Shaping a minibinder against a bacterial peroxiredoxin

The target is a thioredoxin-dependent peroxiredoxin from a Flavobacteriales bacterium: MLNPGSQAPELLLEDQKGRMFRLSSLRGKSCAVVYFYPKDETPVCTAEACGFRDRFADFEALGAVVIGISRDSATSHRAFAERHRLPFLLLSDPQEEAFRAFGLRHVLGFRQRATFVVDDRGIIRASITSWLDADKHVRNALKSLRDQRFTRS

The starting design is a 68-residue minibinder: SEEERRRIQFYLYLQDVQMHLNEMGFDVTPEDFPEFSAEAVEGLDEEEEEAFLRRVVRQAKEKARARQ

Structure prediction before any mutation:
Amino acid sequence: MLNPGSQAPELLLEDQKGRMFRLSSLRGKSCAVVYFYPKDETPVCTAEACGFRDRFADFEALGAVVIGISRDSATSHRAFAERHRLPFLLLSDPQEEAFRAFGLRHVLGFRQRATFVVDDRGIIRASITSWLDADKHVRNALKSLRDQRFTRS
Amino acid sequence: SEEERRRIQFYLYLQDVQMHLNEMGFDVTPEDFPEFSAEAVEGLDEEEEEAFLRRVVRQAKEKARARQ
Repeated sequence: MLNPGSQAPELLLEDQKGRMFRLSSLRGKSCAVVYFYPKDETPVCTAEACGFRDRFADFEALGAVVIGISRDSATSHRAFAERHRLPFLLLSDPQEEAFRAFGLRHVLGFRQRATFVVDDRGIIRASITSWLDADKHVRNALKSLRDQRFTRS
Repeated sequence: SEEERRRIQFYLYLQDVQMHLNEMGFDVTPEDFPEFSAEAVEGLDEEEEEAFLRRVVRQAKEKARARQ
């Protein structure tokens, strides 16, 4: 898993509306919270997505774009986002290019769950992982963003 | 309460693991997994959570095979 201080890899992936998204498009404009989750609609993955949804205004106020990534298709992501009213980007990584580029791995066939906070220069400022605690990803991403703003002021 | 929140998260997590194992072709059921213990899951780091996943998966597969 990539460590804080590393340059975030480029992403070029399809979102739930069928549009291509490039992570570098945020350089000089926004921070990003890039979170990888195993699969749409499982209980933990749904709880994590809803946690990001419920705190979405906080992320926006901190100048961050929230981005979820899984192997699921753009069609599956559209249904998942519509069902749970997810206001953020979901990117389809069916070949696991982004997953591998961020240094994530499989454990017993399970895809690793991880969240990266990327600043507006493209530098990873936090790497968060937990299999059990979906809320940890949301809490610690917010903490990282708040810490960056405090330090810069 | 904090323990109730952890209990809910724990069983949601086991449901994820069960669904994933079923998709992989393992016939596991909720009874094949351990019950919640606050001491067993409190304050785990990444390596400890991974070890926990390995134990949970191994236990579930073993119990399912014993039923065959």

However plausible they seem, the structures and binding effects described here are all computed predictions, and none has been measured.

What happens when the binder takes the swaps L12Q and Y13H in its first helix? The modelled interaction stays about the same, so the starting design remains the reference for comparison. The binder's Gln12 rests on the target's Pro43 just as leucine did, and His13 takes over the tyrosine's contacts with the target's Trp131 and Leu132. Both positions seem to accept a more polar side chain that still covers the same surface.

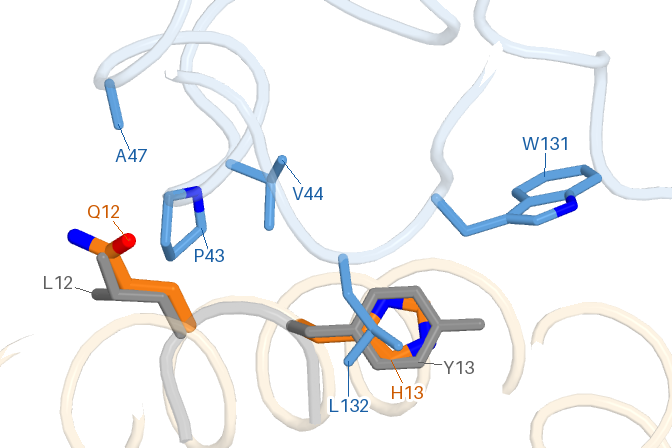
Swaps L12Q and Y13H near the target's Pro43, Trp131 and Leu132, with old side chains in gray, new ones in orange and target residues in blue. These views use one predicted model apiece and draw its polar contacts as dashes; the text goes by what most predictions agree on, which may be fewer bonds.

How does the binder fare with two tyrosines, R5Y and E49Y? This step is predicted to destabilize the complex severely, and no reliable binding arrangement emerges. In the reference, Arg5 on the first helix forms a salt bridge with the target's Asp133, while Glu49 on the third hydrogen-bonds to the target's Ser130 and the backbone of Trp131. A bulky, neutral ring is probably a poor substitute for these charged groups, though either swap could be responsible.

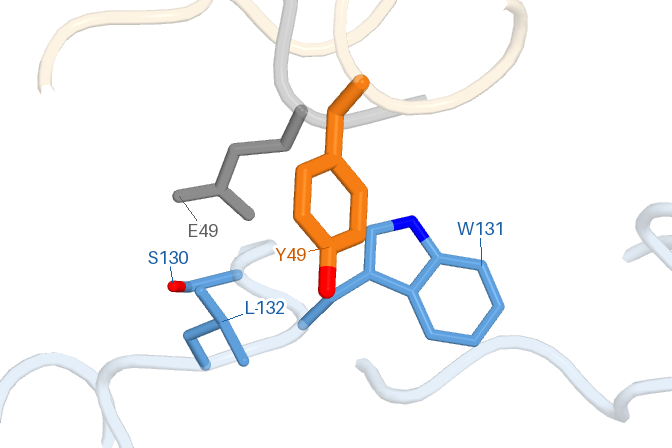
The E49Y swap beside the target's Ser130, Trp131 and Leu132.

Suppose L12Q comes with L53I instead? The modelled interaction gets much weaker. Gln12 again keeps its contact with the target's Pro43. On the third helix, Leu53 lies against the target's Phe110 and Trp131, but isoleucine reaches only Trp131. Since L12Q was tolerated earlier, suspicion falls on L53I: isoleucine branches closer to the backbone, and that shape may fit these aromatic rings poorly.

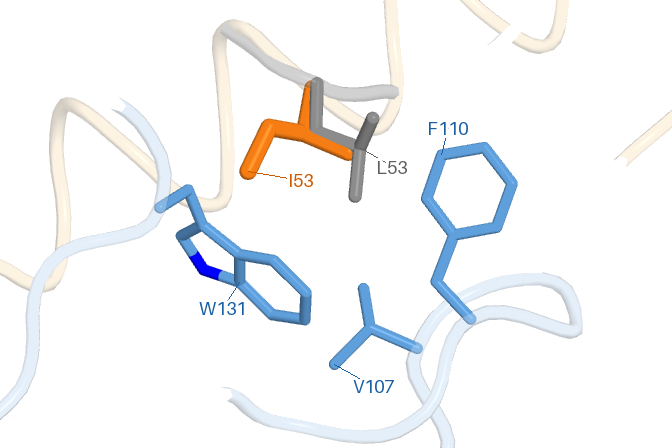
The L53I swap with the target's Val107, Phe110 and Trp131.

What comes of shortening one side chain and lengthening another, with Q9N and D16E? The pair is predicted to stabilize the complex, and this design becomes the reference. The binder's Asp16 already hydrogen-bonded to the target's Thr42 and the Val44 backbone, and formed a salt bridge with Arg113. Glu16 keeps all of this and also reaches the backbone of Cys45. Backbone NH groups at the start of a helix are natural partners for a carboxylate, and the extra carbon plausibly helps it reach them. Meanwhile, position 9 trades a hydrogen bond with the target's Asp133 for one with Asp135, which also gains a salt bridge from the binder's Arg5. The credit cannot be divided between the swaps.

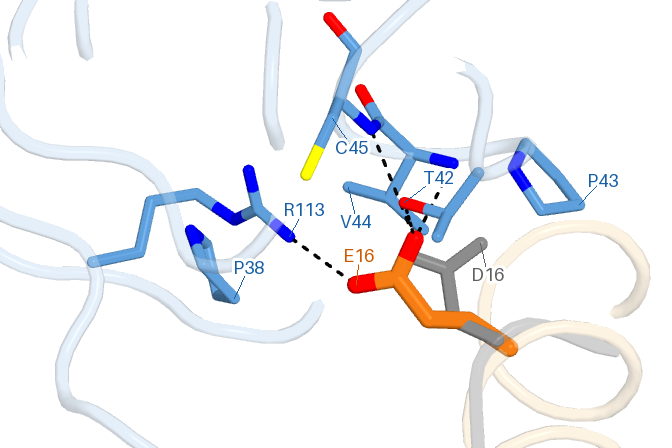
The D16E swap among the target's Thr42, Val44, Cys45 and Arg113.

And if the binder receives R5K and L53W? The predicted complex is strongly destabilized, with no dependable pose. Lysine retains the charge that Arg5 offers the target's Asp135, so it looks like the milder swap. Tryptophan is far larger than Leu53 and may crowd the target's Phe110 and Trp131, but without a trustworthy structure that remains an inference.

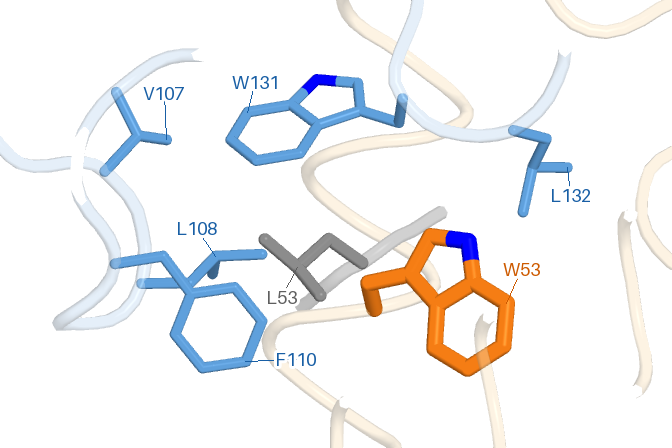
The L53W swap near the target's Leu108, Phe110 and Trp131.

What about P34E in the second helix together with R54K in the third? The modelled interaction gets stronger, and both swaps pass into the new reference. Arg54 touched the target's Leu108, whereas Lys54 lies along both Val107 and Leu108, presumably using the nonpolar stem of its side chain. Position 34 has no lasting contact with the target before or after. Elsewhere, the binder's Phe10 and Val41 come to touch the target's Leu132, and Arg5 no longer sits near the like charge of the target's Arg139. Replacing the proline might let the helices settle differently, but this step does not isolate either swap.

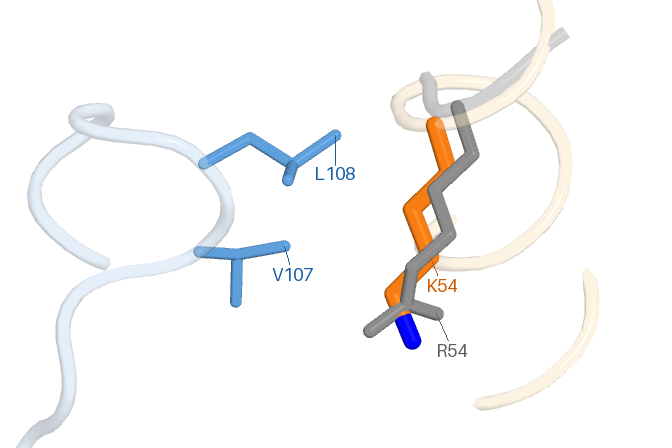
The R54K swap beside the target's Val107 and Leu108.

Where do E23D and S37H lead? They are predicted to destabilize the complex greatly. Yet Asp23, on the binder's first helix, keeps the glutamate's salt bridge to the target's Lys39, and loop position 37 makes no sustained contact as either serine or histidine. The binder's Glu49 does lose a hydrogen bond to the backbone of the target's Leu132, but the contacts do not explain so large a decline.

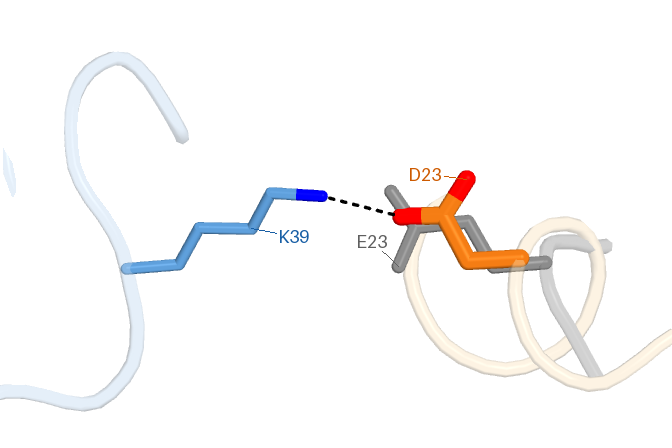
The E23D swap next to the target's Lys39.

Does it matter if two polar groups go, through Y13F and H20M? The modelled interaction is essentially unchanged, and the reference stays. Phe13 covers the target's Trp131 and Leu132 as tyrosine did, suggesting that the hydroxyl is dispensable. Met20 gives up the histidine's hydrogen bond to the backbone of the target's Gly109 but still touches Phe110. The binder's Met24 now meets both of those residues, which may make up the difference.

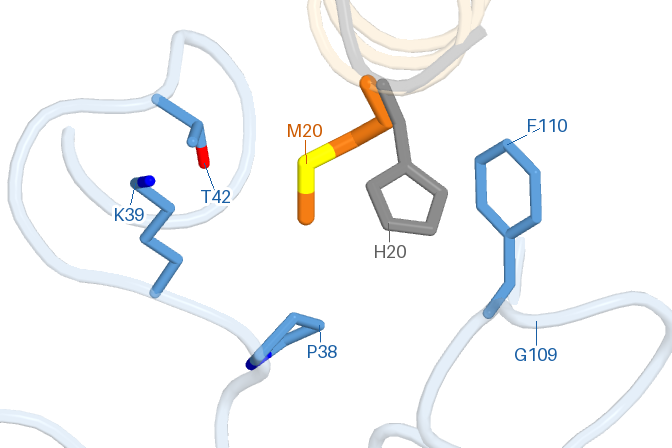
The H20M swap near the target's Lys39, Gly109 and Phe110.

What follows from V41E in a binder loop and E46D in the third helix? The modelled interaction weakens. Asp46 leaves the target's Thr129 and forms a salt bridge with Lys136, but Glu41 abandons the valine's contact with the target's Leu132. The binder's Phe52 loses that leucine too. A new charge pair, likely exposed to water, may be poor compensation for uncovering a hydrophobic side chain.

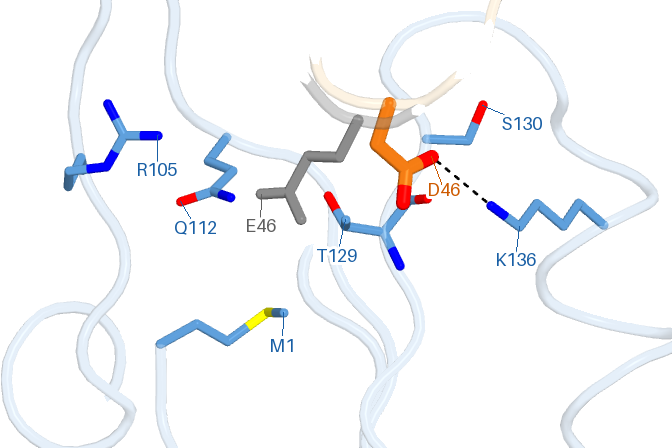
The E46D swap with the target's Thr129, Ser130 and Lys136.

How about exchanging hydrophobic residues for other hydrophobic ones, V17I and F52L? This step is predicted to destabilize the complex. Ile17 sits against the target's Phe110, as valine did. Leu52, however, fails to hold the phenylalanine's contact with the target's Leu132, and the binder's Phe10 comes away from it as well. Thinner coverage of Leu132 is a plausible cause, although V17I may contribute.

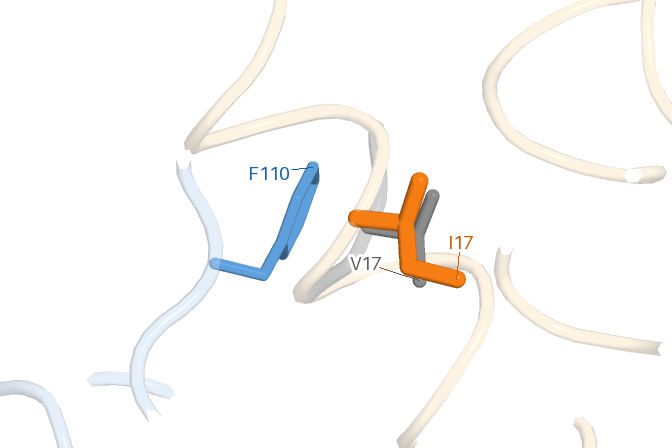
The V17I swap against the target's Phe110.

What do the smaller side chains of E49V and L53A bring? A much weaker modelled interaction. Val49 still touches the target's Leu132, but it cannot make the glutamate's hydrogen bonds to Ser130 and the backbone of Trp131 and Leu132. Ala53 touches the target's Trp131 and Leu132 while losing Val107 and Phe110, which leucine reaches in the reference. The third helix thus loses a polar anchor and hydrophobic bulk at once, and both probably count.

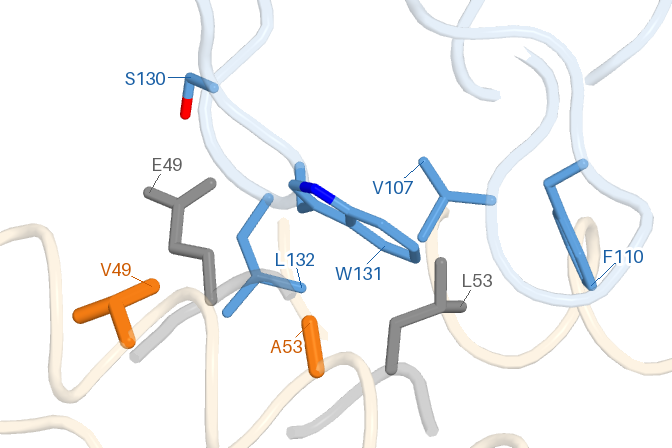
Swaps E49V and L53A near the target's Val107, Phe110, Ser130, Trp131 and Leu132.

What is the effect of F10M with R58K? The complex is predicted to be less stable. Met10 keeps the phenylalanine's contact with the target's Leu132, while Lys58 loses the faint brush that arginine had with the target's Leu108. The binder's Phe52 also parts from Leu132, and Asn9 from the target's Asp135. Perhaps the ring at position 10 supports its neighbours better than a flexible methionine does, but the contacts single out neither swap.

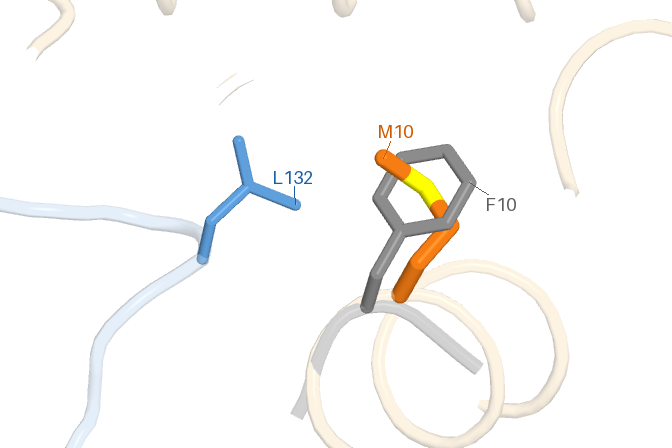
The F10M swap beside the target's Leu132.

Now take Y13I and L21E, both in the first helix: what happens? The modelled interaction weakens drastically, leaving no credible pose. In the reference, Tyr13 spans the target's Trp131 and Leu132, and Leu21 leans on the target's Phe110. Isoleucine lacks the flat ring shared by the residues tolerated at position 13, and glutamate would bring a charge to a nonpolar contact. Either could be enough to upset the fit.

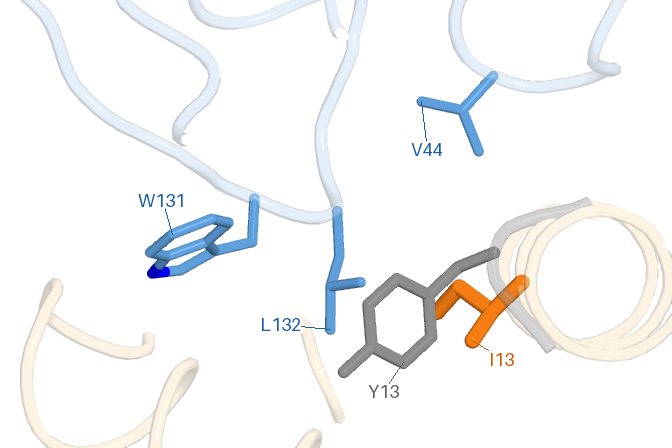
The Y13I swap with the target's Val44, Trp131 and Leu132.

What if E23V is paired with K54R, a return to the original arginine? The prediction is a destabilized complex. Val23 cannot form the salt bridge with the target's Lys39 and finds no other steady partner. Arg54 touches the target's Val107 and Leu108 just as lysine does, so the extra contact seen earlier is not unique to lysine. The lost salt bridge is the visible suspect, although the step with Asp23 shows that keeping it is no guarantee.

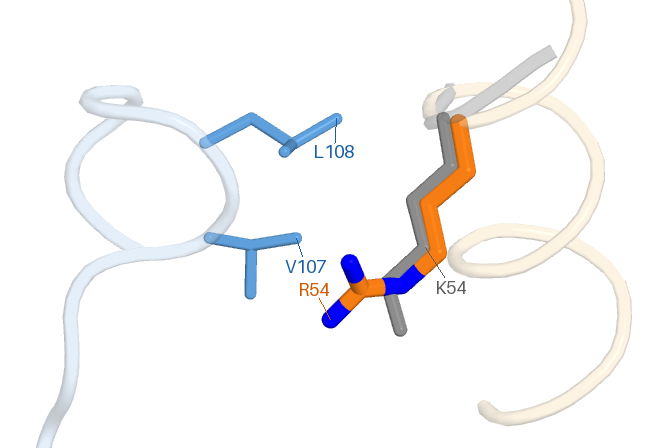
The K54R swap alongside the target's Val107 and Leu108.

How does the first helix respond to Q15V and E16R? The predicted destabilization is large, and the binder has no convincing placement. Gln15 ordinarily rests on the target's Pro43, a contact that valine might alter. The likelier trouble is Arg16, which would present a positive charge to the target's Arg113 and to the Val44 and Cys45 backbone, where the reference places a carboxylate.

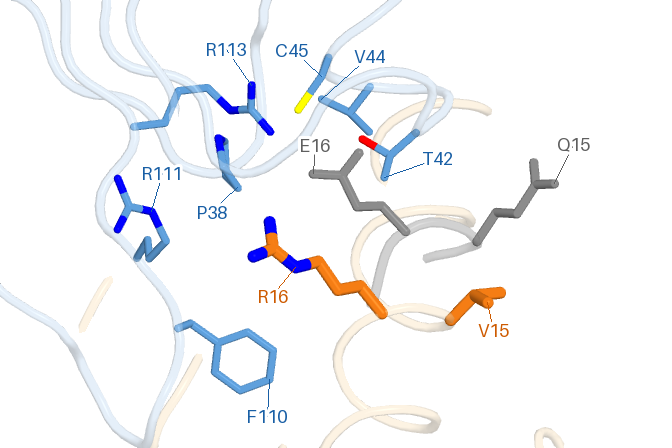
Swaps Q15V and E16R near the target's Thr42, Val44, Cys45 and Arg113.

What of different residues at positions already tried, Y13L and Q15E? Here the modelled interaction gets weaker. Leu13 keeps the target's Leu132 and picks up Val44 but loses Trp131, which tyrosine, histidine and phenylalanine all touched. That fits a preference for a ring. Glu15 stays on the target's Pro43, but the salt bridge from the binder's Glu23 to the target's Lys39 disappears, so position 13 may not be the whole story.

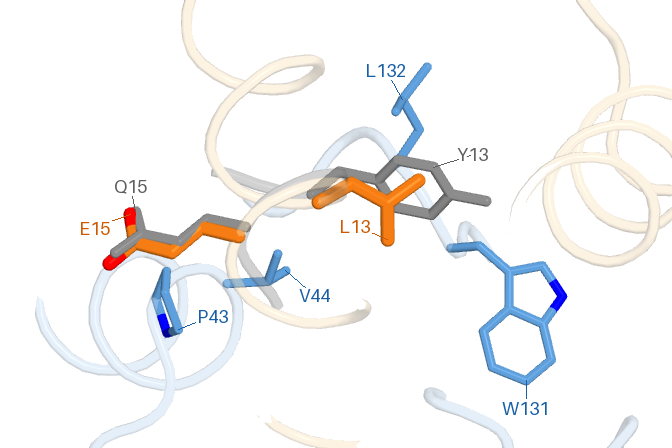
Swaps Y13L and Q15E among the target's Pro43, Val44, Trp131 and Leu132.

What results from H20Y combined with E49L? The complex is predicted to be far less stable, and no pose can be trusted. Leucine, like valine before it, has no way to make Glu49's hydrogen bonds to the target's Ser130 and nearby backbone. Tyrosine may also be too bulky beside the target's Gly109 and Phe110, where histidine and the flexible methionine both fit.

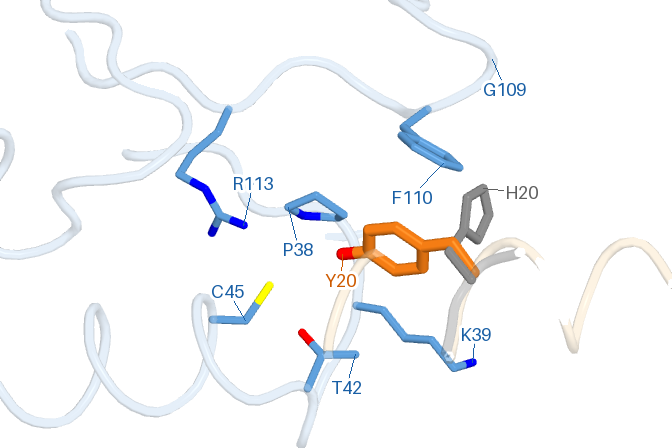
The H20Y swap near the target's Thr42, Gly109 and Phe110.

And how do E16Y and K54D turn out? The modelled interaction gets far weaker, again without a reliable structure. Tyrosine removes the charge that Glu16 directs at the target's Arg113 and the backbone around Cys45. Aspartate replaces the long stem of Lys54 with a short acid beside the target's nonpolar Val107 and Leu108. Both look ill suited, and their shares of the loss are unknown.

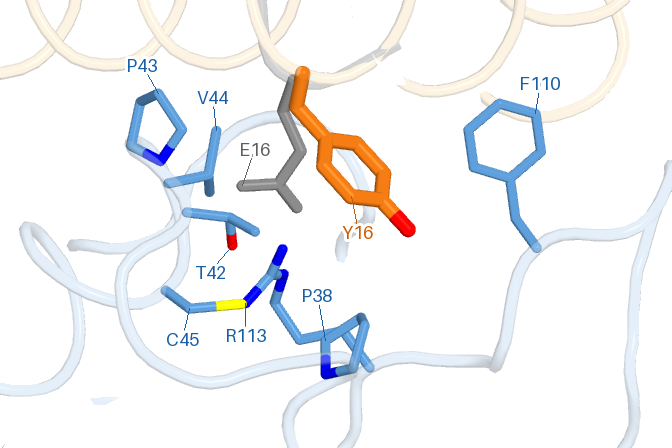
The E16Y swap with the target's Thr42, Val44, Cys45 and Arg113.

The best design overall carries Q9N, D16E, P34E and R54K. Its interface is modelled with confidence, and it is predicted to form a much more stable complex than the starting design.

Its sequence is: SEEERRRINFYLYLQEVQMHLNEMGFDVTPEDFEEFSAEAVEGLDEEEEEAFLKRVVRQAKEKARARQ

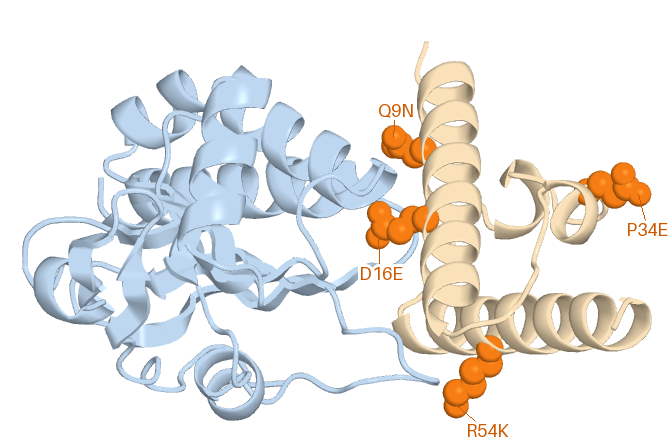
The whole final complex, with the target in pale blue, the binder in pale orange and side chains that differ from the start as orange spheres.

So what does this target want from a binder? Because the swaps came in pairs, each preference is an inference, but the predictions favor two acidic anchors. One is at binder position 16, preferably glutamate, facing the target's Thr42, Arg113 and the Val44 and Cys45 backbone. The other is Glu49, facing the target's Ser130 and the Trp131 and Leu132 backbone.

Around these, they favor closely fitted hydrophobic cover. The binder's Leu53 spans the target's Val107, Phe110 and Trp131, with Val17 and Leu21 also on Phe110. An aromatic ring at binder position 13 covers the target's Trp131 and Leu132, and the binder's Phe10, Val41 and Phe52 close in on that leucine. At the edges, the favored design pairs its Arg5 and Asn9 with the target's Asp135 and its Glu23 with Lys39, and lays the long Lys54 over the target's Val107 and Leu108. Binder positions 12 and 20 allow some variation.

The predictions argue against removing either acidic anchor, changing the size or branching of Leu53, dropping the ring at position 13, or putting acids in place of side chains that cover the target's Phe110, Leu108 and Leu132.